The target is thioredoxin from Conidiobolus coronatus.

Target sequence: MIHEVTSEKEFNQTLQENETVIYDFSAEWCGPCRYIEPVVMELSEAYTDVKVYKLDVDKVSSVAESQRIRAMPTLKLYKNGQPVHEVIGPDQKAIENLFHN

Starting nanobody, numbered sequentially along the chain: QVQLVESGGGLVQTGDSLRLSCAASGRTLSNYGFGWFRQAPGKERELVAAIYEIYDFTYYADFAKGRFTISRDNAKNMLYLRMSSLKPEDTAVYYCAAIYVNRVSRGSDNFDYWGQGTQVTVSS

Here is the predicted structure of the unmutated complex.
Amino acid sequence: MIHEVTSEKEFNQTLQENETVIYDFSAEWCGPCRYIEPVVMELSEAYTDVKVYKLDVDKVSSVAESQRIRAMPTLKLYKNGQPVHEVIGPDQKAIENLFHN
Amino acid sequence: QVQLVESGGGLVQTGDSLRLSCAASGRTLSNYGFGWFRQAPGKERELVAAIYEIYDFTYYADFAKGRFTISRDNAKNMLYLRMSSLKPEDTAVYYCAAIYVNRVSRGSDNFDYWGQGTQVTVSS
Repeated sequence: MIHEVTSEKEFNQTLQENETVIYDFSAEWCGPCRYIEPVVMELSEAYTDVKVYKLDVDKVSSVAESQRIRAMPTLKLYKNGQPVHEVIGPDQKAIENLFHN
Repeated sequence: QVQLVESGGGLVQTGDSLRLSCAASGRTLSNYGFGWFRQAPGKERELVAAIYEIYDFTYYADFAKGRFTISRDNAKNMLYLRMSSLKPEDTAVYYCAAIYVNRVSRGSDNFDYWGQGTQVTVSS
């Protein structure tokens, strides 16, 4: 189960509390975002040492702006609070590879 | 390149139904999602509904749920918006728009191609 983060304070807290985090940046109207949801959920259950969160760019626009989210879906990998790698678009293999890093 | 031409607008009365049409032409139309937007005088343009056929996905804004239906006819390259129970608040220019399906979106109002719009006026 992927927890939806609904505030900038919570976003910052998740990065402080966890060594390895993947964020799924999405929007309700985004068709390709809905398409990859099952894959991301399956990976989050398989890689339990990676904390996976979801953030709606329309609801928390301040974070979308500070994280420079320009296209959706965007999945970003954070290690020790720092962005390390990202996947833009509904590329299942690239998303799976993100979990291996 | 995608070209979009809207039609079907007009003057109707409160409670009426109206179907808007959008003729799409261009190459690789299957690579696009489509949407209807509207803009009332003095207001920002807003998303009404979107359809991503390749993903079997539709979206409706809250004000449109239960009253409006977006659909496509791929054989004719037509996009439709059926509007029912129309209210004066629905008065606006309605735009058809297209967006590349493969992650090149930057927000709902940043669709890649736009029609010129069709006026819908709902009298009380």

All structures and binding effects described here are computed, not measured.

## Variant 1: G107→Y

Predicted binding rises with G107→Y. This CDR3 glycine has no steady contact, whereas tyrosine lies against target R70, plausibly offering its ring to the long arginine side chain. The pose also shifts: binder S105 gains a hydrogen bond to the target's R70 backbone and touches its A71, while binder R106 reaches target W29. Binder L47 leaves target W29, and binder Y52 leaves target G31 and P32. This variant becomes the reference.

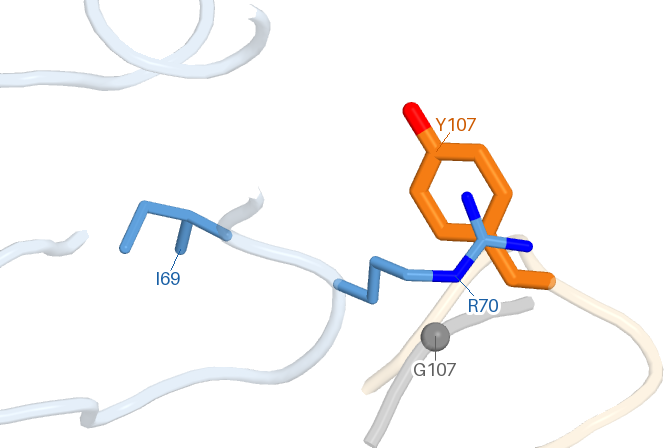
G107→Y near target I69 and R70, with the old binder laid onto the new pose, the old side chain gray, the new one orange and target residues blue. Only one of the repeated predictions is pictured each time, with dashes for its possible hydrogen bonds; a bond that most other predictions lack is treated as absent in the text.

## Variant 2: N102→R/V104→I

The N102→R/V104→I variant is predicted to be far less able to bind. In the reference's CDR3, N102 grazes target G89 and P90, while V104 nestles among target W29, C30, P32 and M72, its backbone hydrogen-bonded to that of M72. Larger side chains may crowd either site, but the variant has no reliable pose to show which.

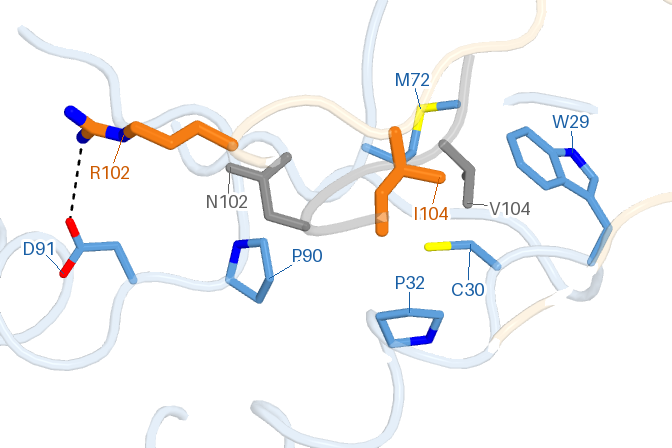
N102→R/V104→I beside target W29, C30, P32, M72 and P90.

## Variant 3: Y55→F/V104→A

With Y55→F/V104→A, the modelled interaction is undermined. In CDR2, F55 keeps tyrosine's contact with target P32 but trades target G31 for Y35. Binder A104 retains the backbone hydrogen bond, yet its side chain no longer reaches target P32 or M72. An underfilled hydrophobic site could explain the loss, though the mutations are not separated.

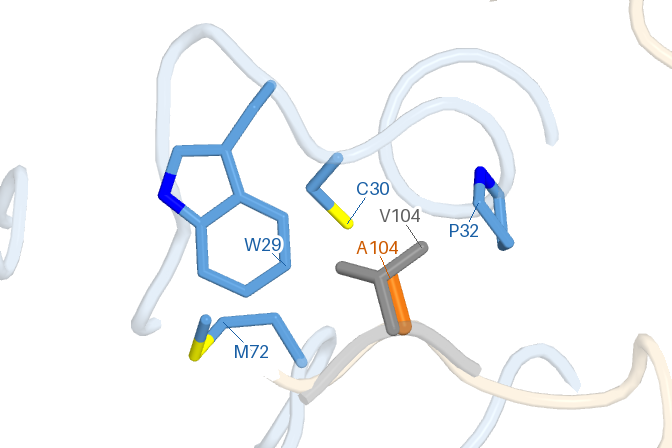
V104→A beside target W29, C30, P32 and M72.

## Variant 4: Y55→I/R106→N

One would expect Y55→I/R106→N to bind much more weakly than the reference. It removes the binder's ring over target G31 and P32, along with an arginine that touches target W29 and forms a salt bridge to target D58. Neutral asparagine cannot replace that charge pair. Either loss might explain why the pose becomes uncertain.

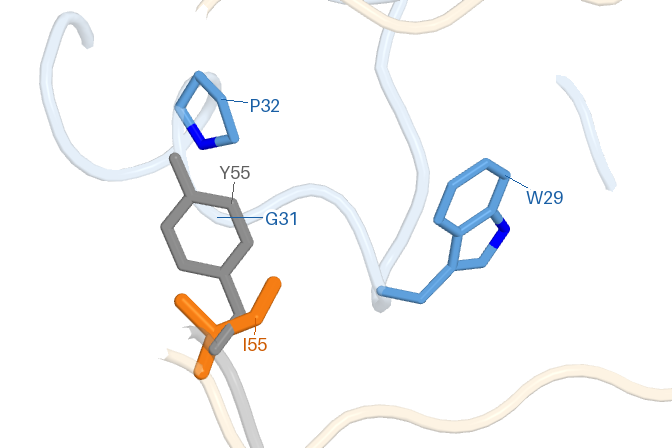
Y55→I near target W29, G31 and P32, with the variant laid onto the earlier design's pose.

## Variant 5: Y55→W/Y107→Q

Given Y55→W/Y107→Q, computed binding drops. Binder W55 still covers target G31 and P32 and extends to Y35, while binder Q107 stays against target R70 and adds a hydrogen bond to it. These contacts alone do not explain the decline, although an amide may be a poorer partner for that arginine than a ring.

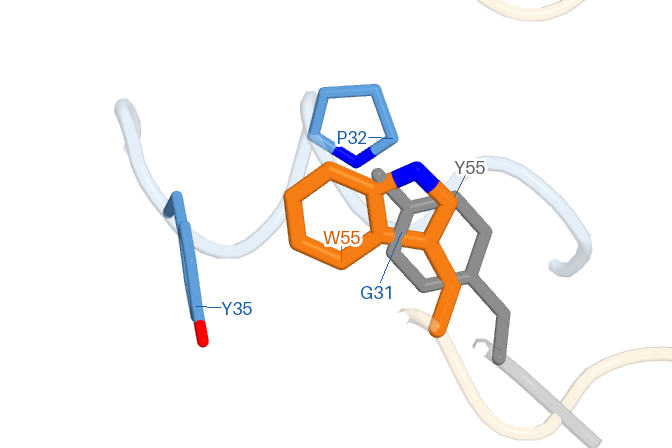
Y55→W beside target G31, P32 and Y35.

## Variant 6: T28→N/D109→E

The T28→N/D109→E variant is thought to bind about as well as the reference, which stays in place. Binder position 28, in CDR1, has no steady contact with either side chain. In CDR3, E109 preserves aspartate's salt bridge to target R70, suggesting that the pairing tolerates a longer acid.

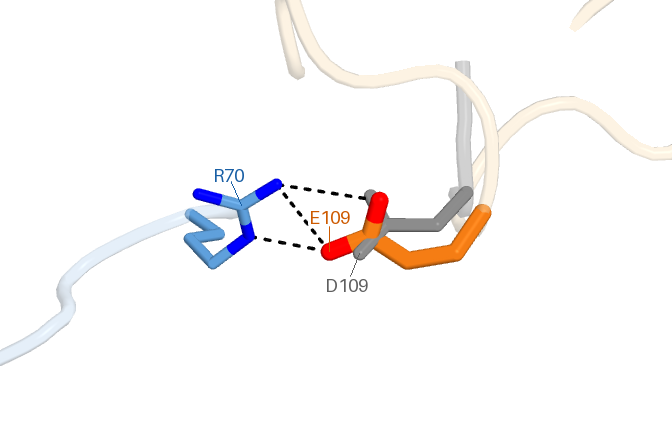
D109→E beside target R70.

## Variant 7: Y55→T/N102→I

Y55→T/N102→I severely undermines the predicted interaction, leaving no dependable pose. Threonine offers target G31 and P32 much less surface than tyrosine, and branched isoleucine may fit poorly where asparagine skims target G89 and P90. Either could be responsible.

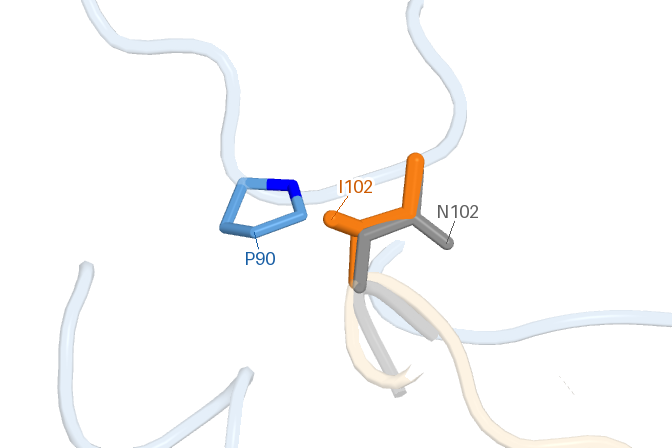
N102→I beside target P90.

## Variant 8: V104→M/Y107→D

One would expect V104→M/Y107→D to bind far more weakly. The variant cannot be placed with confidence. Methionine may be too long for valine's niche between target W29 and M72, and aspartate, though opposite in charge to target R70, lacks the broad face that tyrosine presents to it.

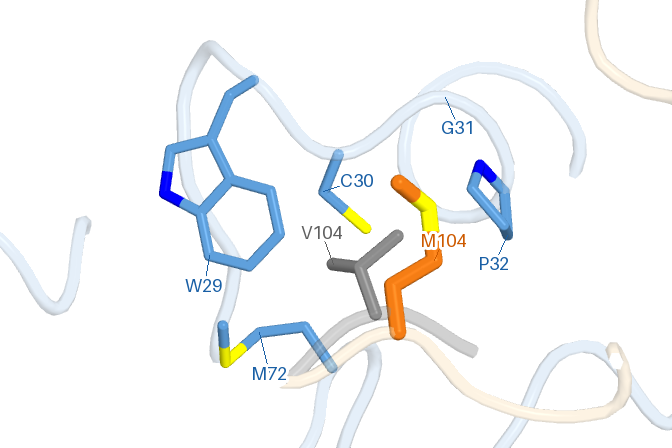
V104→M among target W29, C30, G31, P32 and M72.

## Variant 9: F57→L/N102→F

Modelled binding falls sharply with F57→L/N102→F. In the reference, CDR2 residue F57 rests on target W29. Leucine gives up that aromatic pairing, while phenylalanine at binder position 102 brings bulk close to target P90. With no trustworthy pose, the two effects cannot be told apart.

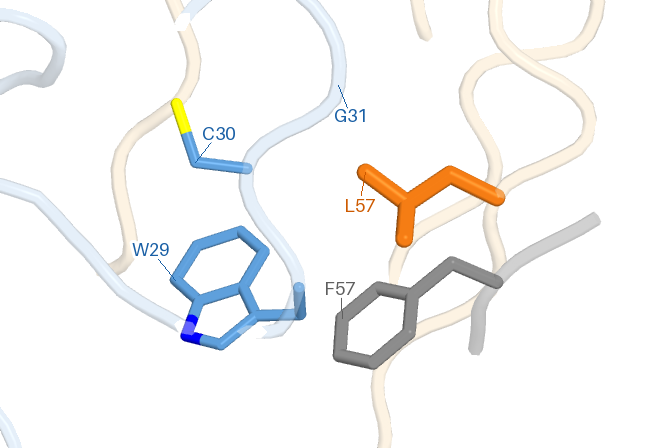
F57→L beside target W29, C30 and G31.

## Variant 10: Y107→E

The Y107→E variant is predicted to be much less able to bind. This mutation alone removes the ring beside target R70 and leaves the pose unresolved. Charge complementarity is apparently no substitute for tyrosine's packing, perhaps because binder D109 already supplies an acid to that arginine.

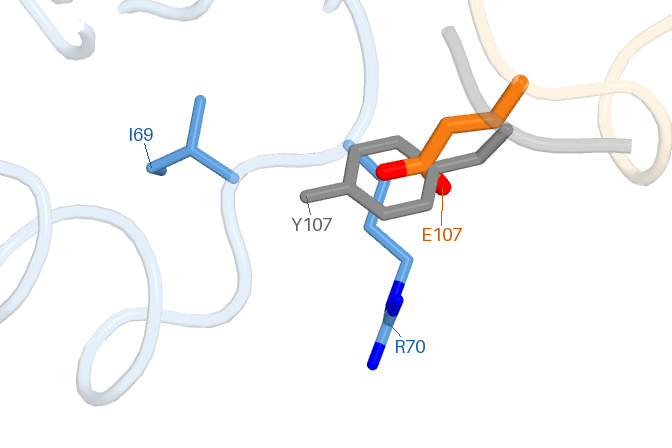
Y107→E beside target I69 and R70.

## Variant 11: F57→S/N102→L

With F57→S/N102→L, the computed interaction is weakened. Binder S57 exchanges packing against target W29 for a hydrogen bond to its backbone, and binder L102 settles against target P90. Both changes permit a defined pose, but the new contacts may not repay the lost aromatic surface.

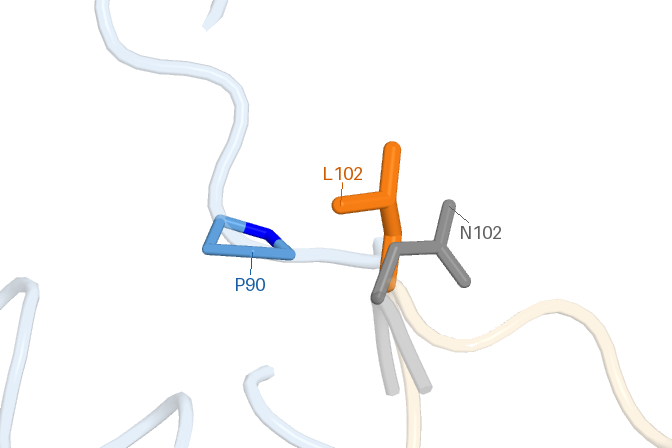
N102→L beside target P90.

## Variant 12: Y55→F/R103→Y

One would expect Y55→F/R103→Y to bind far less tightly. Binder R103 lies against target A71 in the reference, and a rigid ring may not fit where flexible arginine does. No convincing pose emerges. Since F55 allowed one in variant 3, suspicion leans toward R103→Y, though it is not tested alone.

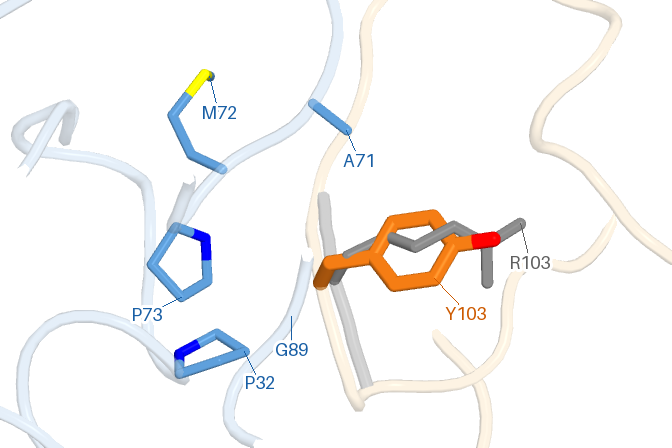
R103→Y near target P32, A71, M72, P73 and G89.

## Variant 13: D109→Y

Predicted binding drops steeply with D109→Y. Tyrosine cannot form aspartate's salt bridge to target R70, and the pose becomes unreliable. Together with the tolerance for glutamate, this suggests that binder position 109 needs a negative charge.

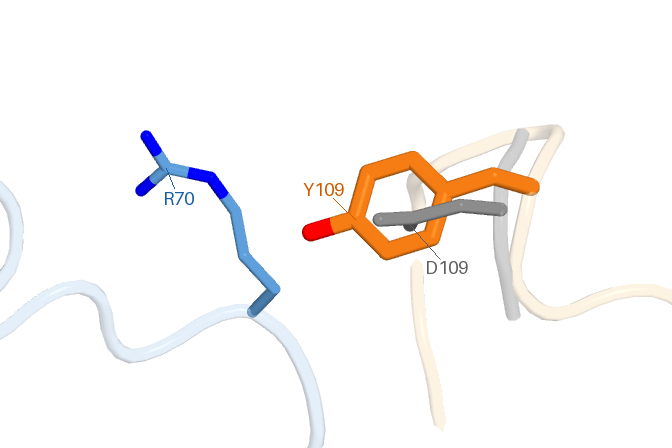
D109→Y beside target R70.

## Variant 14: F57→I/Y107→N

The F57→I/Y107→N variant is thought to be far less capable of binding. The binder loses its rings against target W29 and R70, and no clear pose remains. The result fits a preference for tyrosine at position 107, but isoleucine may contribute too.

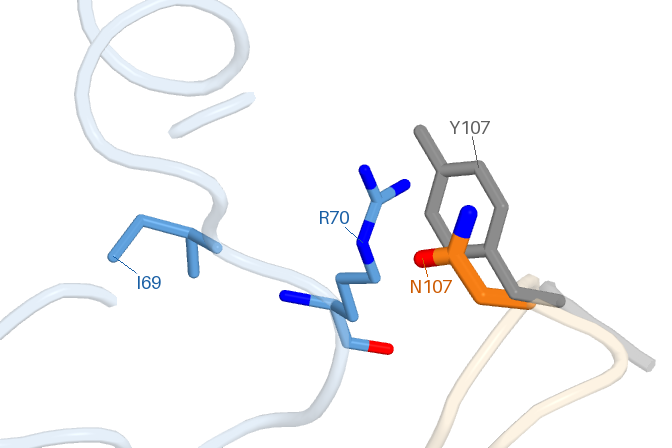
Y107→N beside target I69 and R70.

## Variant 15: F57→E/D109→E

Through F57→E/D109→E, the modelled interaction is reinforced. Binder E57 maintains contact with target W29 and adds a salt bridge to target R34, so this position need not be aromatic. Binder E109 keeps the bridge to target R70, and binder Y52 now touches target W29. Because D109→E made little difference in variant 6, the gain probably comes from E57. The new reference carries both mutations.

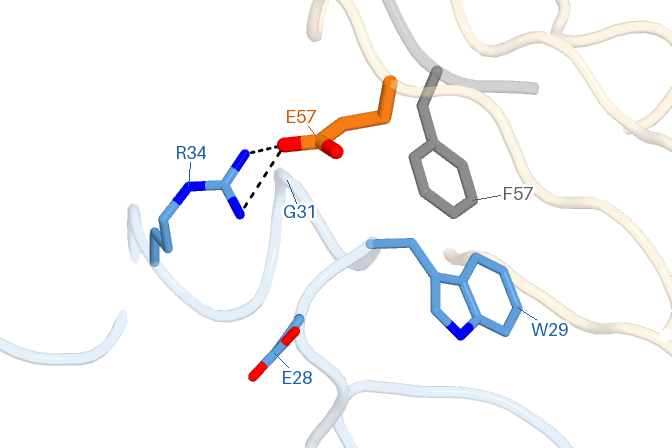
F57→E beside target E28, W29, G31 and R34.

## Variant 16: Y55→W/Y100→D

One would expect Y55→W/Y100→D to bind more tightly than the reference. Binder W55 meets target G31, P32 and Y35, as tyrosine does in that reference, and CDR3 position 100 has no steady contact before or after. The contacts therefore leave the gain unexplained. A broader ring may cover the patch better, which would point to Q107 as the liability in variant 5, but neither mutation here is isolated. Both are carried forward.

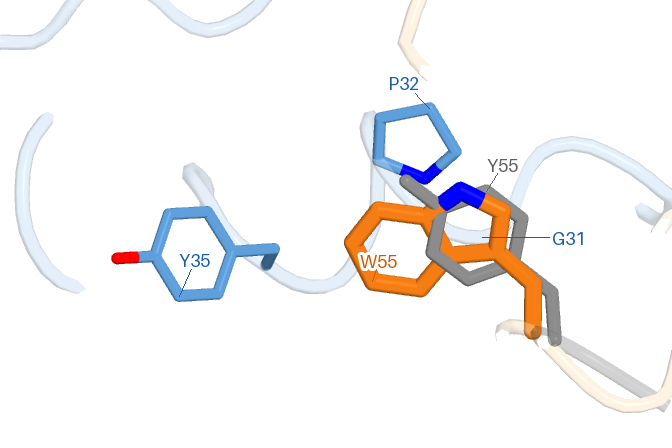
Y55→W beside target G31, P32 and Y35.

## Variant 17: I54→R

Given I54→R, computed binding stays about level. Neither side chain at this CDR2 position makes steady contact with the target, which probably explains the indifference to a new charge. The reference is unchanged.

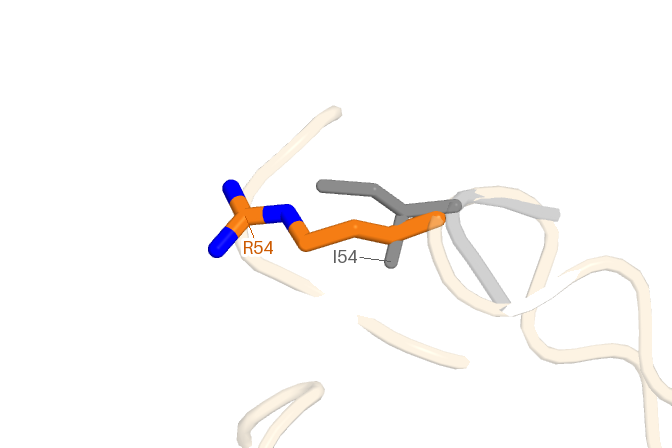
I54→R, with no target residue close enough to be drawn.

## The resulting design

The best design is variant 16, which differs from the start by Y55→W/F57→E/Y100→D/G107→Y/D109→E. It has a confidently modelled interface and is predicted to bind far better than the starting nanobody.

Final sequence: QVQLVESGGGLVQTGDSLRLSCAASGRTLSNYGFGWFRQAPGKERELVAAIYEIWDETYYADFAKGRFTISRDNAKNMLYLRMSSLKPEDTAVYYCAAIDVNRVSRYSENFDYWGQGTQVTVSS

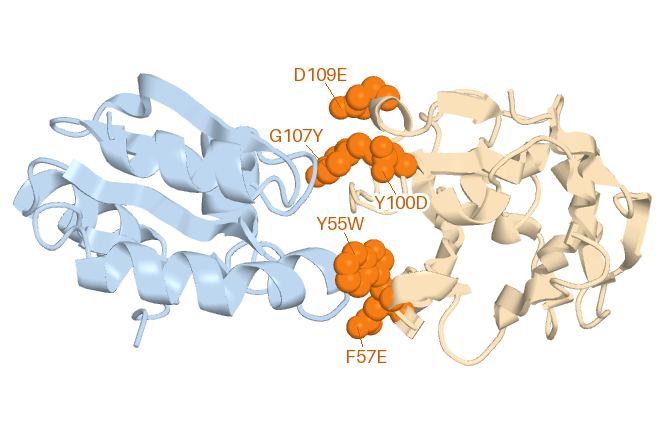
The final complex, with the target pale blue, the binder pale orange and side chains that differ from the start as orange spheres.

## What the target asks of a binder

The predictions favor a binder that engages both the target's W29–Y35 stretch and its R70–M72 loop. CDR3 bridges them with compact, hydrophobic V104, whose backbone pairs with that of target M72. Target R70 is best served by a ring at binder position 107 and an acid at 109, while binder S105 and N110 hydrogen-bond to its backbone. Binder R106 pairs with target D58, and binder R103 and N102 lie against target A71 and P90, respectively.

In CDR2, the predictions favor a large aromatic at position 55 over target G31, P32 and Y35, and glutamate at 57 to touch target W29 while pairing with R34. Binder Y52 and Y59 also rest on that tryptophan.

The clearest changes to avoid are glutamate at binder position 107 and tyrosine at 109. Resizing V104, replacing N102, R103 or R106, or putting a nonaromatic residue at 55 also accompanies weaker predicted binding, though only in paired mutations.